An aspartate on a helix of the target, a bacterial DUF1318 domain-containing protein, takes hydrogen bonds from the backbone of a nanobody's CDR2 loop. Around it lie alanines, leucines and many charged side chains. All structures and outcomes here are computed predictions, and none is a laboratory measurement.

The target: MHYRAHVALALAVSVYAVPVNAQTQEEQALSLLRASSAQSAIITFCGKHYAIDGTTALRISQTARDVATKVLGQEQANAAFKDELARRYAEVKEVGEQQWCADQREALSEGEVRIFKD

The starting nanobody: EVQVVESGGGLVQPGGSLRLSCAASGFTGSFRFYSLGWYRQAPGNQHERVAIILFRGTTFYPDSVKGRFTISRDNAKNTGYLQMNSLKSEDTAVYYCAADSYSRAQSTYWGQGTQVTVSS

A model of the two together, with the target as the first chain:
């Protein structure tokens, strides 16, 4: 599967980069909402396990949602965000907070934006 | 080893219907946490996503198939489906199922594809 990605220059770089480099704008918007939902869950669950820059995480999350909303429209972007957030909450319940947060910290270690301090 | 296998392709007349299946196996964890997508590629063209279904059933379709294609899943059977109605000659392509895991290293698992040919 090979597309040339049309990557917006938005500051909200997806922490969960798609393995395939080619994407449509709609796929990019869904990827941003996937990352935004993860950031929201990190703020909710991970502060007692790690030092979290909550202000930066919220700002990046909102920027990602704003970009995705321009592509998908408000109703669809909100629906997708809520769906992805529900998945994150279910993952935390199944895996446990400590392990889930460690997995997110490891995934973010390769990104340009640091939500986890230290 | 995670595997995804498509089936249900074939030759159909314009206006006809097909139902594709995407059987998944070899997981660690639960199939319900995977998002599923259907993609298609005609020879010499770039691939196109034609459907995606998220954890709670939120779906997205491009305008080219909206109203004609429906993605669904049966998590008990580890299977996704694409119902294709009102097929047109431009729907002719190899159709691929993709399953994305977000609970680990964010891996995407692709099948080998199933041919759909719409011809009179």
């Amino acid at each position: 599967m090979h597309y040339r990605a049309h990557v917006a220059l938005a500051l909200a770089v997806s922490v969960y980069a798609v393995p395939v480099n080619a994407q449509t704008q709609e796929e990019q918007a869904l990827s941003l909402l996937r990352a935004s939902s993860a950031q929201s869950a990190i703020i909710t669950f991970c502060g007692k396990h790690y030092a979290i820059d909550g202000t930066t995480a919220l700002r990046i999350s909102q920027t990602a949602r704003d970009v995705a909303t321009k592509v998908l429209g408000q109703e669809q972007a909100n629906a997708a965000f809520k769906d992805e957030l529900a998945r994150r909450y279910a993952e935390v319940k199944e895996v446990g907070e400590q392990q889930w947060c460690a997995d997110q910290r490891e995934a973010l270690s390769e990104g340009e934006v640091r939500i986890f301090k230290d | 080893e995670v595997q995804v296998v498509e089936s249900g392709g074939g030759l159909v007349q314009p206006g006809g219907s097909l139902r594709l299946s995407c059987a998944a196996s070899g997981f660690t964890g639960s199939f319900r946490f995977y998002s599923l997508g259907w993609y298609r590629q005609a020879p010499g063209n770039q691939h196109e996503r034609v459907a995606i279904i998220l954890f709670r059933g939120t779906t997205f379709y491009p305008d080219s198939v909206k109203g004609r294609f429906t993605i669904s899943r049966d998590n008990a059977k580890n299977t996704g489906y694409l119902q294709m109605n009102s097929l047109k000659s431009e729907d002719t392509a190899v159709y691929y199922c993709a399953a994305d895991s977000y609970s680990r290293a964010q891996s995407t698992y692709w099948g080998q594809g199933t041919q759909v040919t719409v011809s009179s």

Residues are numbered sequentially along each chain, not by an antibody scheme, making that aspartate D83. Each step applies substitutions to the working design, the best nanobody so far.

Can F60→R, in CDR2, out-bind the starting design? No, it is predicted to fall far short. F60 rests against target E26, L30, L72, Q76 and A80, whereas the arginine variant finds no reliable pose. A charge probably suits this largely nonpolar patch poorly.

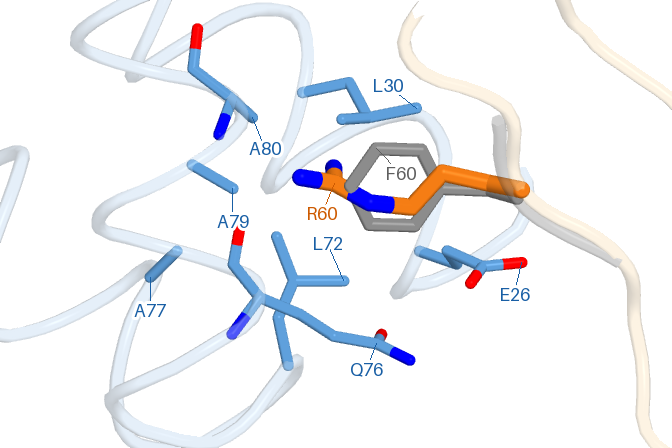
F60→R overlaid on the earlier pose, with the old side chain gray, the new one orange, and target residues including L30, L72 and A80 blue. In every panel, a dashed line is a polar contact in that particular model; the discussion ignores those that don't recur across predictions.

Tighter or looser binding after F60→Y? Much looser, as modelled. Tyrosine keeps the ring and adds only a hydroxyl, yet the nanobody cannot be placed with confidence. The patch around target L30 and L72 may lack room or a partner for that hydroxyl.

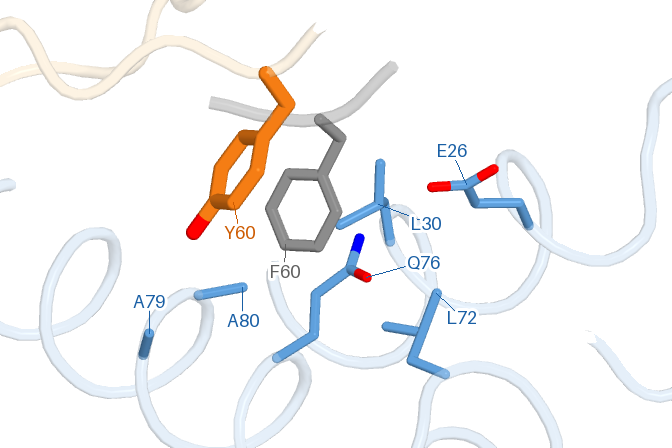
F60→Y beside target L30, L72, Q76 and A80.

Is it true that F60→H strengthens binding? No, predicted binding gets far weaker. With this smaller, more polar ring, no dependable complex emerges, suggesting that the target's leucines need a nonpolar partner more than just a ring.

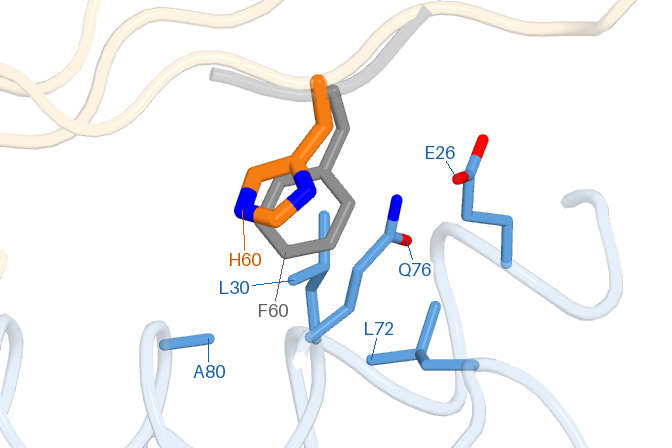
F60→H on the earlier pose, near target L30, L72 and Q76.

Does pairing F55→L in CDR2 with Y102→G in CDR3 raise, lower or preserve binding? It lowers predicted binding sharply. F55 lies on target A86, R87 and A90, while Y102 hydrogen-bonds to R34 and leans on R87. Without both rings the pose is uncertain, and the blame cannot be divided between them.

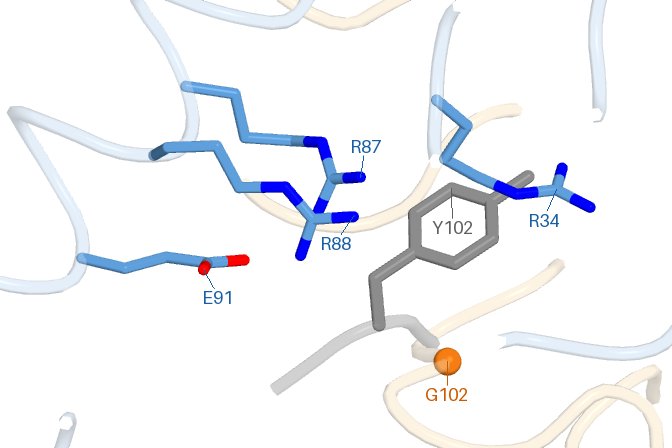
Y102→G on the earlier pose, near target R34, R87, R88 and E91.

Does R56→K, in CDR2, compromise binding? No, it is a predicted improvement, and it enters the working design. Like arginine, lysine sits against target D83 and A86 and hydrogen-bonds to D83 through its backbone. The pose shifts, but these unchanged contacts do not explain the gain.

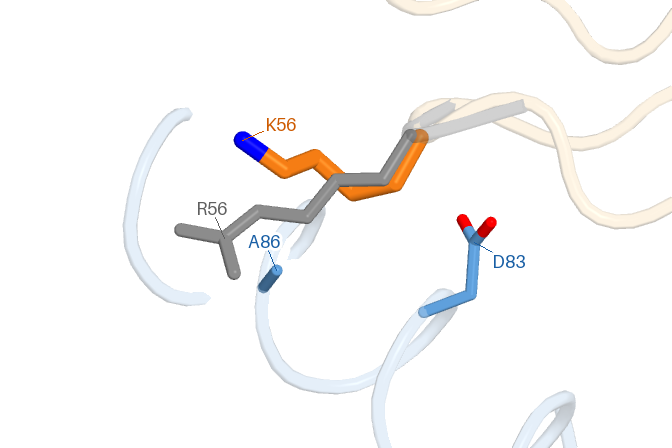
R56→K beside target D83 and A86.

Can S101→Y, in CDR3, out-bind the working design? No, its computed binding falls short, so serine stays. Neither side chain touches the target steadily. The pose moves, with no contact to account for the loss.

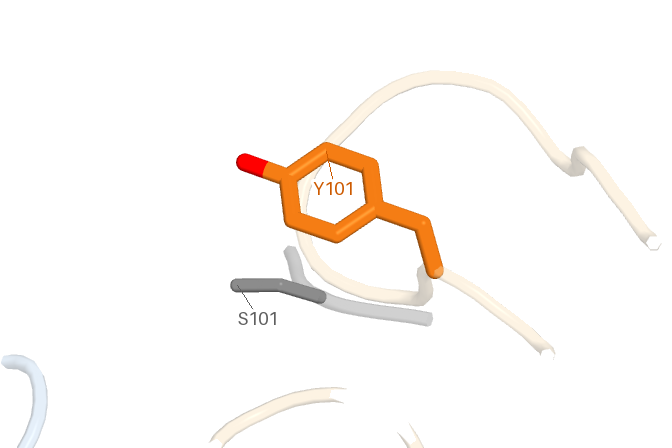
S101→Y, with no target residue close enough to draw.

Tighter or looser binding after F60→L? Looser in the prediction, so F60 stays. Of phenylalanine's target partners, leucine keeps only Q76. The nanobody shifts and gains some contacts elsewhere, but its R49 loses a salt bridge to target E27. Leucine is suitably nonpolar but seems too small to span the patch.

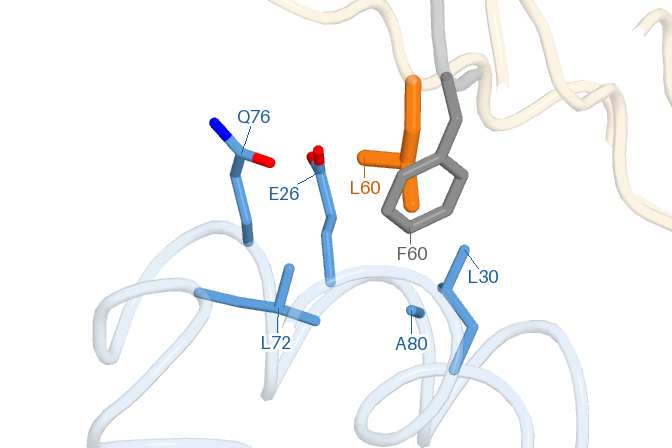
F60→L with target E26, L30, L72, Q76 and A80.

Is it true that F55→E with F60→N strengthens binding? No, binding is expected to be far weaker. Both CDR2 rings give way to polar groups, and no convincing pose remains. Lost packing on the target's alanines and leucines is a likely cause, though this step isolates neither substitution.

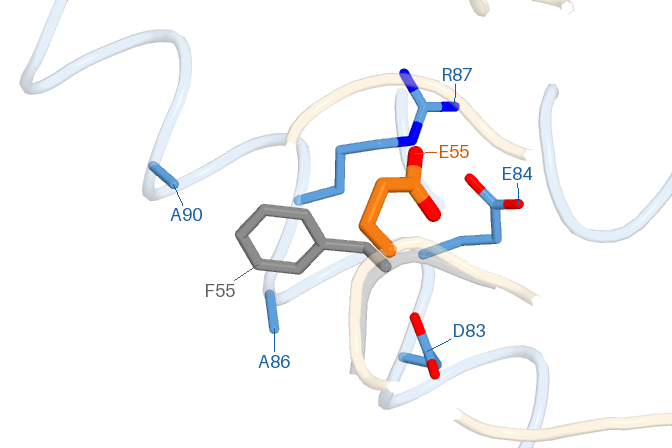
F55→E on the earlier pose, near target D83, A86, R87 and A90.

Does F33→N, in CDR1, raise, lower or preserve binding? It greatly lowers modelled binding. F33 covers target R87, A90, E91 and E94, while the asparagine variant has no settled placement. A short amide probably cannot cover the alanine and the carbon stems of its charged neighbours.

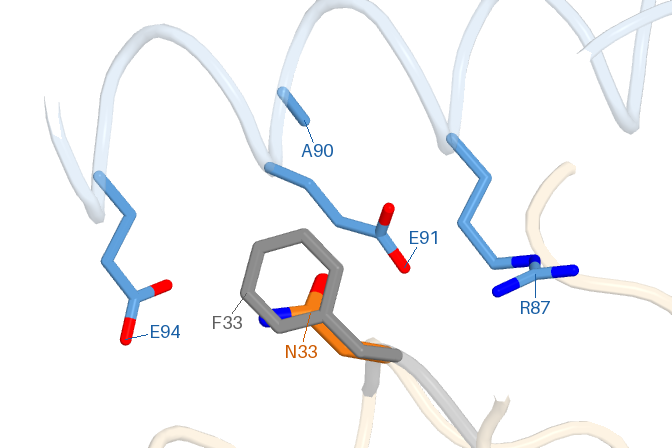
F33→N on the earlier pose, near target R87, A90, E91 and E94.

Does L54→H, in CDR2, compromise binding? Yes, severely, by prediction. L54 nestles against target A80 and D83, and with histidine the placement becomes unreliable. A polar ring may fit badly so close to the loop's hydrogen bonds with D83.

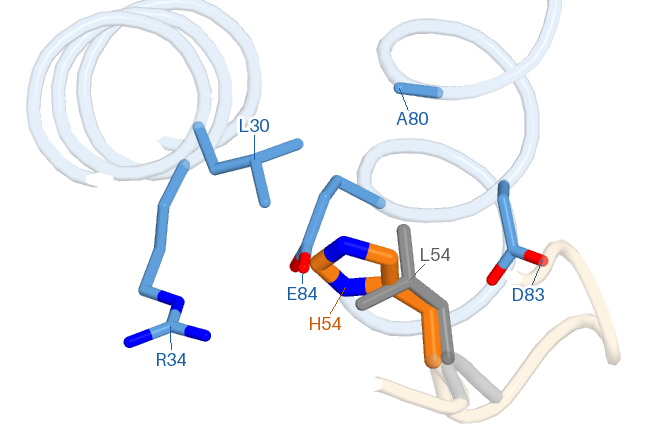
L54→H on the earlier pose, near target A80, D83 and E84.

Can L54→V out-bind the working design? No, it is computed to fall far short, with no trustworthy pose. Valine is nonpolar but shorter and branched nearer the backbone, so reaching target A80 and D83 apparently depends on shape too.

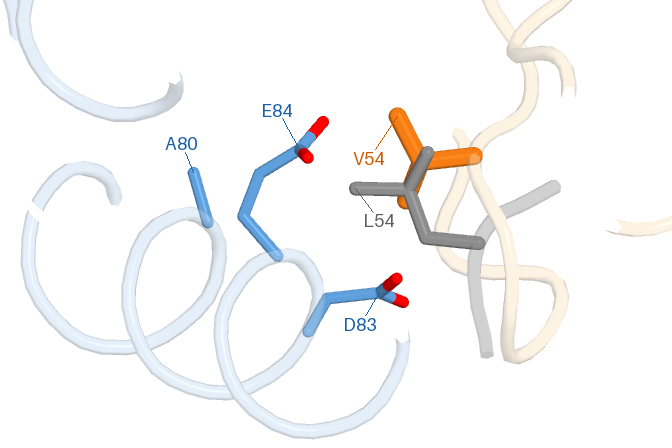
L54→V beside target A80, D83 and E84.

Tighter or looser binding after F33→L? Tighter, as predicted, and the substitution is kept. Leucine still covers target A90, E91 and E94, and trades packing on R87 for a backbone hydrogen bond to it. In the shifted pose, binder S30 gains hydrogen bonds to target E94. Unlike asparagine, leucine keeps a nonpolar surface, and being smaller than phenylalanine it may let CDR1 settle closer.

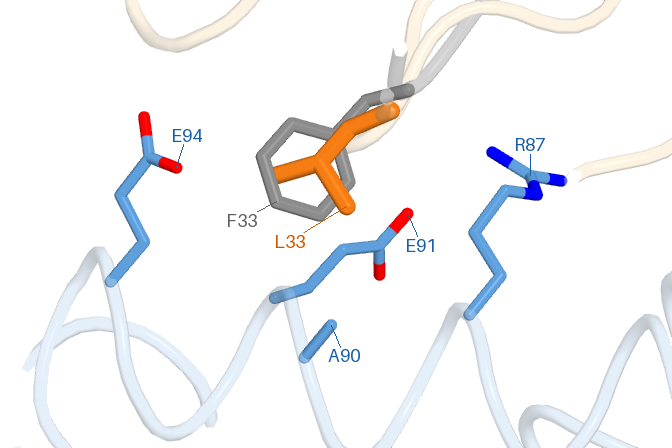
F33→L beside target R87, A90, E91 and E94.

Is it true that G29→R in CDR1, with T108→V in CDR3, strengthens binding? Yes, predicted binding improves, and both carry forward. Glycine only grazes target E94, whereas arginine lies along E91 and V95 and forms salt bridges with E91 and D103. Binder position 108 makes no steady contact either way. Charge pairing is the likelier explanation, but neither substitution is tested alone.

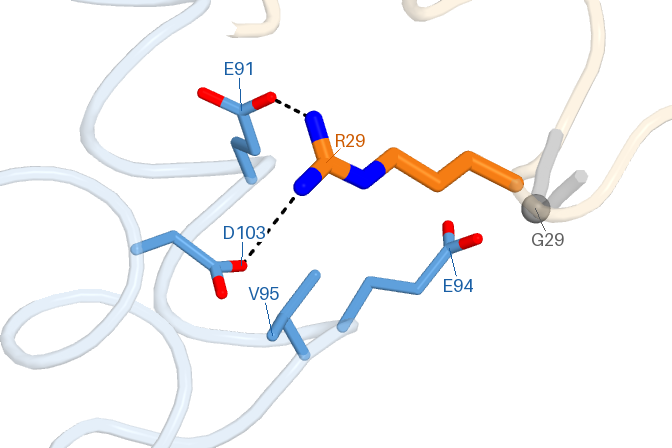
G29→R with target E91, E94, V95 and D103.

Does F55→W raise, lower or preserve binding? It lowers computed binding drastically. Phenylalanine fits against target A86, R87 and A90, but tryptophan leaves the pose in doubt. The larger ring may crowd the helix and disturb this position's backbone bond to target D83.

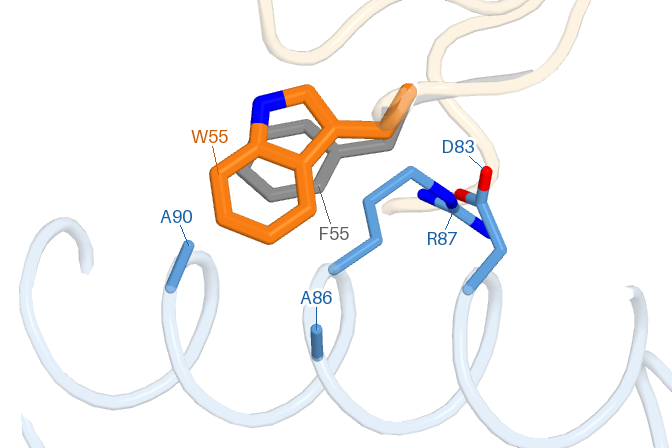
F55→W beside target D83, A86, R87 and A90.

Does I52→W, in CDR2, compromise binding? Yes, it is predicted to, so isoleucine stays. I52 just brushes target L30 and R34. Tryptophan meets R87 and hydrogen-bonds to E91, but in a different pose, suggesting that its bulk does not fit the earlier arrangement.

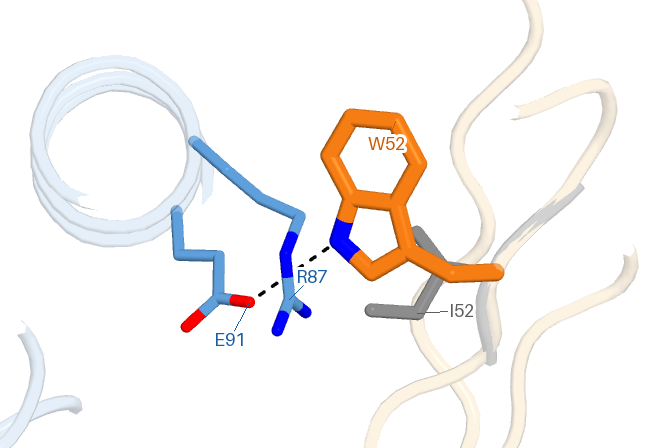
I52→W near target R87 and E91, with the old binder laid onto the new pose.

Can D100→Q, in CDR3, out-bind the working design? No, its modelled binding falls short, and it is dropped. Aspartate has only a glancing contact with target R34. Glutamine hydrogen-bonds to the backbone of target A17 and touches V18, while binder L54 gains contact with E84. Losing a negative charge near R34 may outweigh these additions.

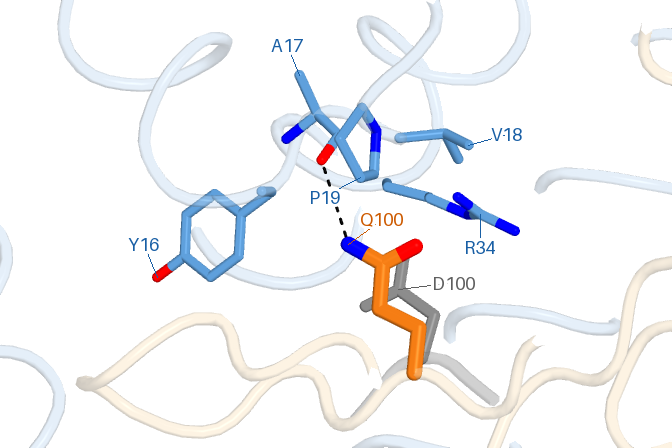
D100→Q with target A17, V18 and R34.

Tighter or looser binding after L54→K? Far looser, the prediction says, so leucine remains. L54 sits against target A80 and D83, while the lysine variant reaches no reliable pose. Despite the acidic D83 and E84 nearby, a long charged chain seems to be a poor replacement for leucine's nonpolar fit, which histidine and valine also fail to match.

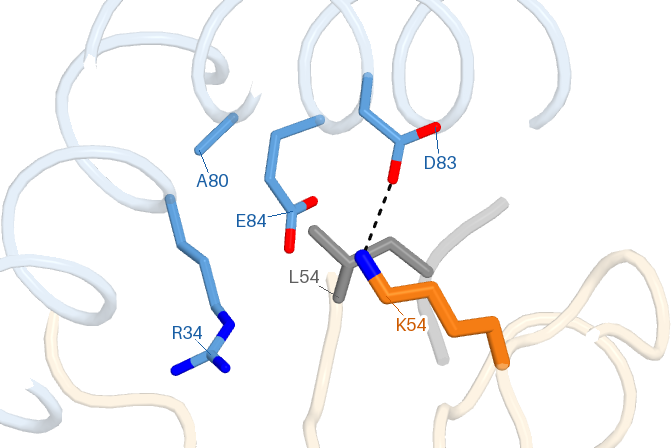
L54→K with target R34, A80, D83 and E84.

Is it true that S101→Y strengthens binding in the present working design? Yes, computed binding improves, and tyrosine is kept. Serine now skims target R87 and E91, and tyrosine hydrogen-bonds to E91. As the pose shifts, binder Y102 gains backbone hydrogen bonds to target R87 and R88. Binder R29 loses its salt bridge to target D103 but picks up contact with E94, which binder L33 gives up. The same substitution hurts in an earlier step, so the intervening changes probably bring this position within reach of the helix.

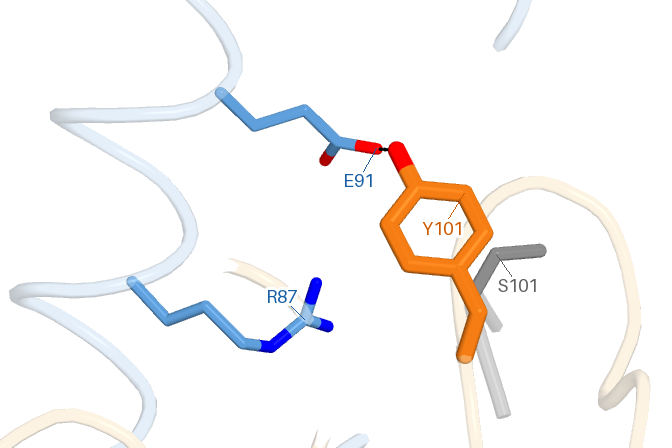
S101→Y beside target R87 and E91.

The best design overall carries G29→R, F33→L, R56→K, S101→Y and T108→V. It is predicted to bind far better than the starting nanobody, and its interface is modelled with confidence.

Its sequence: EVQVVESGGGLVQPGGSLRLSCAASGFTRSFRLYSLGWYRQAPGNQHERVAIILFKGTTFYPDSVKGRFTISRDNAKNTGYLQMNSLKSEDTAVYYCAADYYSRAQSVYWGQGTQVTVSS

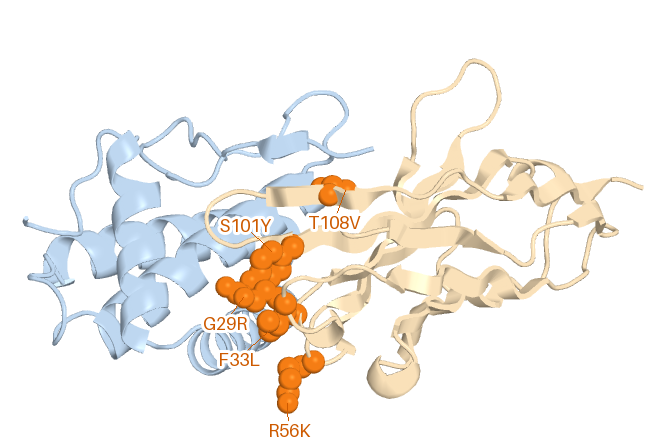
The whole final complex, with the target pale blue, the binder pale orange, and the side chains that differ from the start as orange spheres.

What does this target want from a binder? The predictions favor a CDR2 whose backbone, from positions 55 to 58, hydrogen-bonds to target D83, flanked by closely fitted nonpolar side chains. Binder F60 spans the patch around target L30, L72 and A80, binder L54 meets A80 and D83, and binder F55 lies on A86, R87 and A90. Lysine is preferred to arginine at position 56, and leucine to phenylalanine at 33.

Around that core, the predictions favor polar partners for the target's charges. Binder R49 pairs with target E26 and E27, D100 with target R34, and R104 with target E106. Binder S30 and R29 face target E94, though R29 is judged only together with V108, and tyrosine at 101 helps once it can reach target E91. The changes to avoid are polar or charged side chains at binder positions 33, 54 and 60, even one extra hydroxyl at 60, smaller nonpolar side chains at 54 and 60, and the bulk of tryptophan at 52 or 55.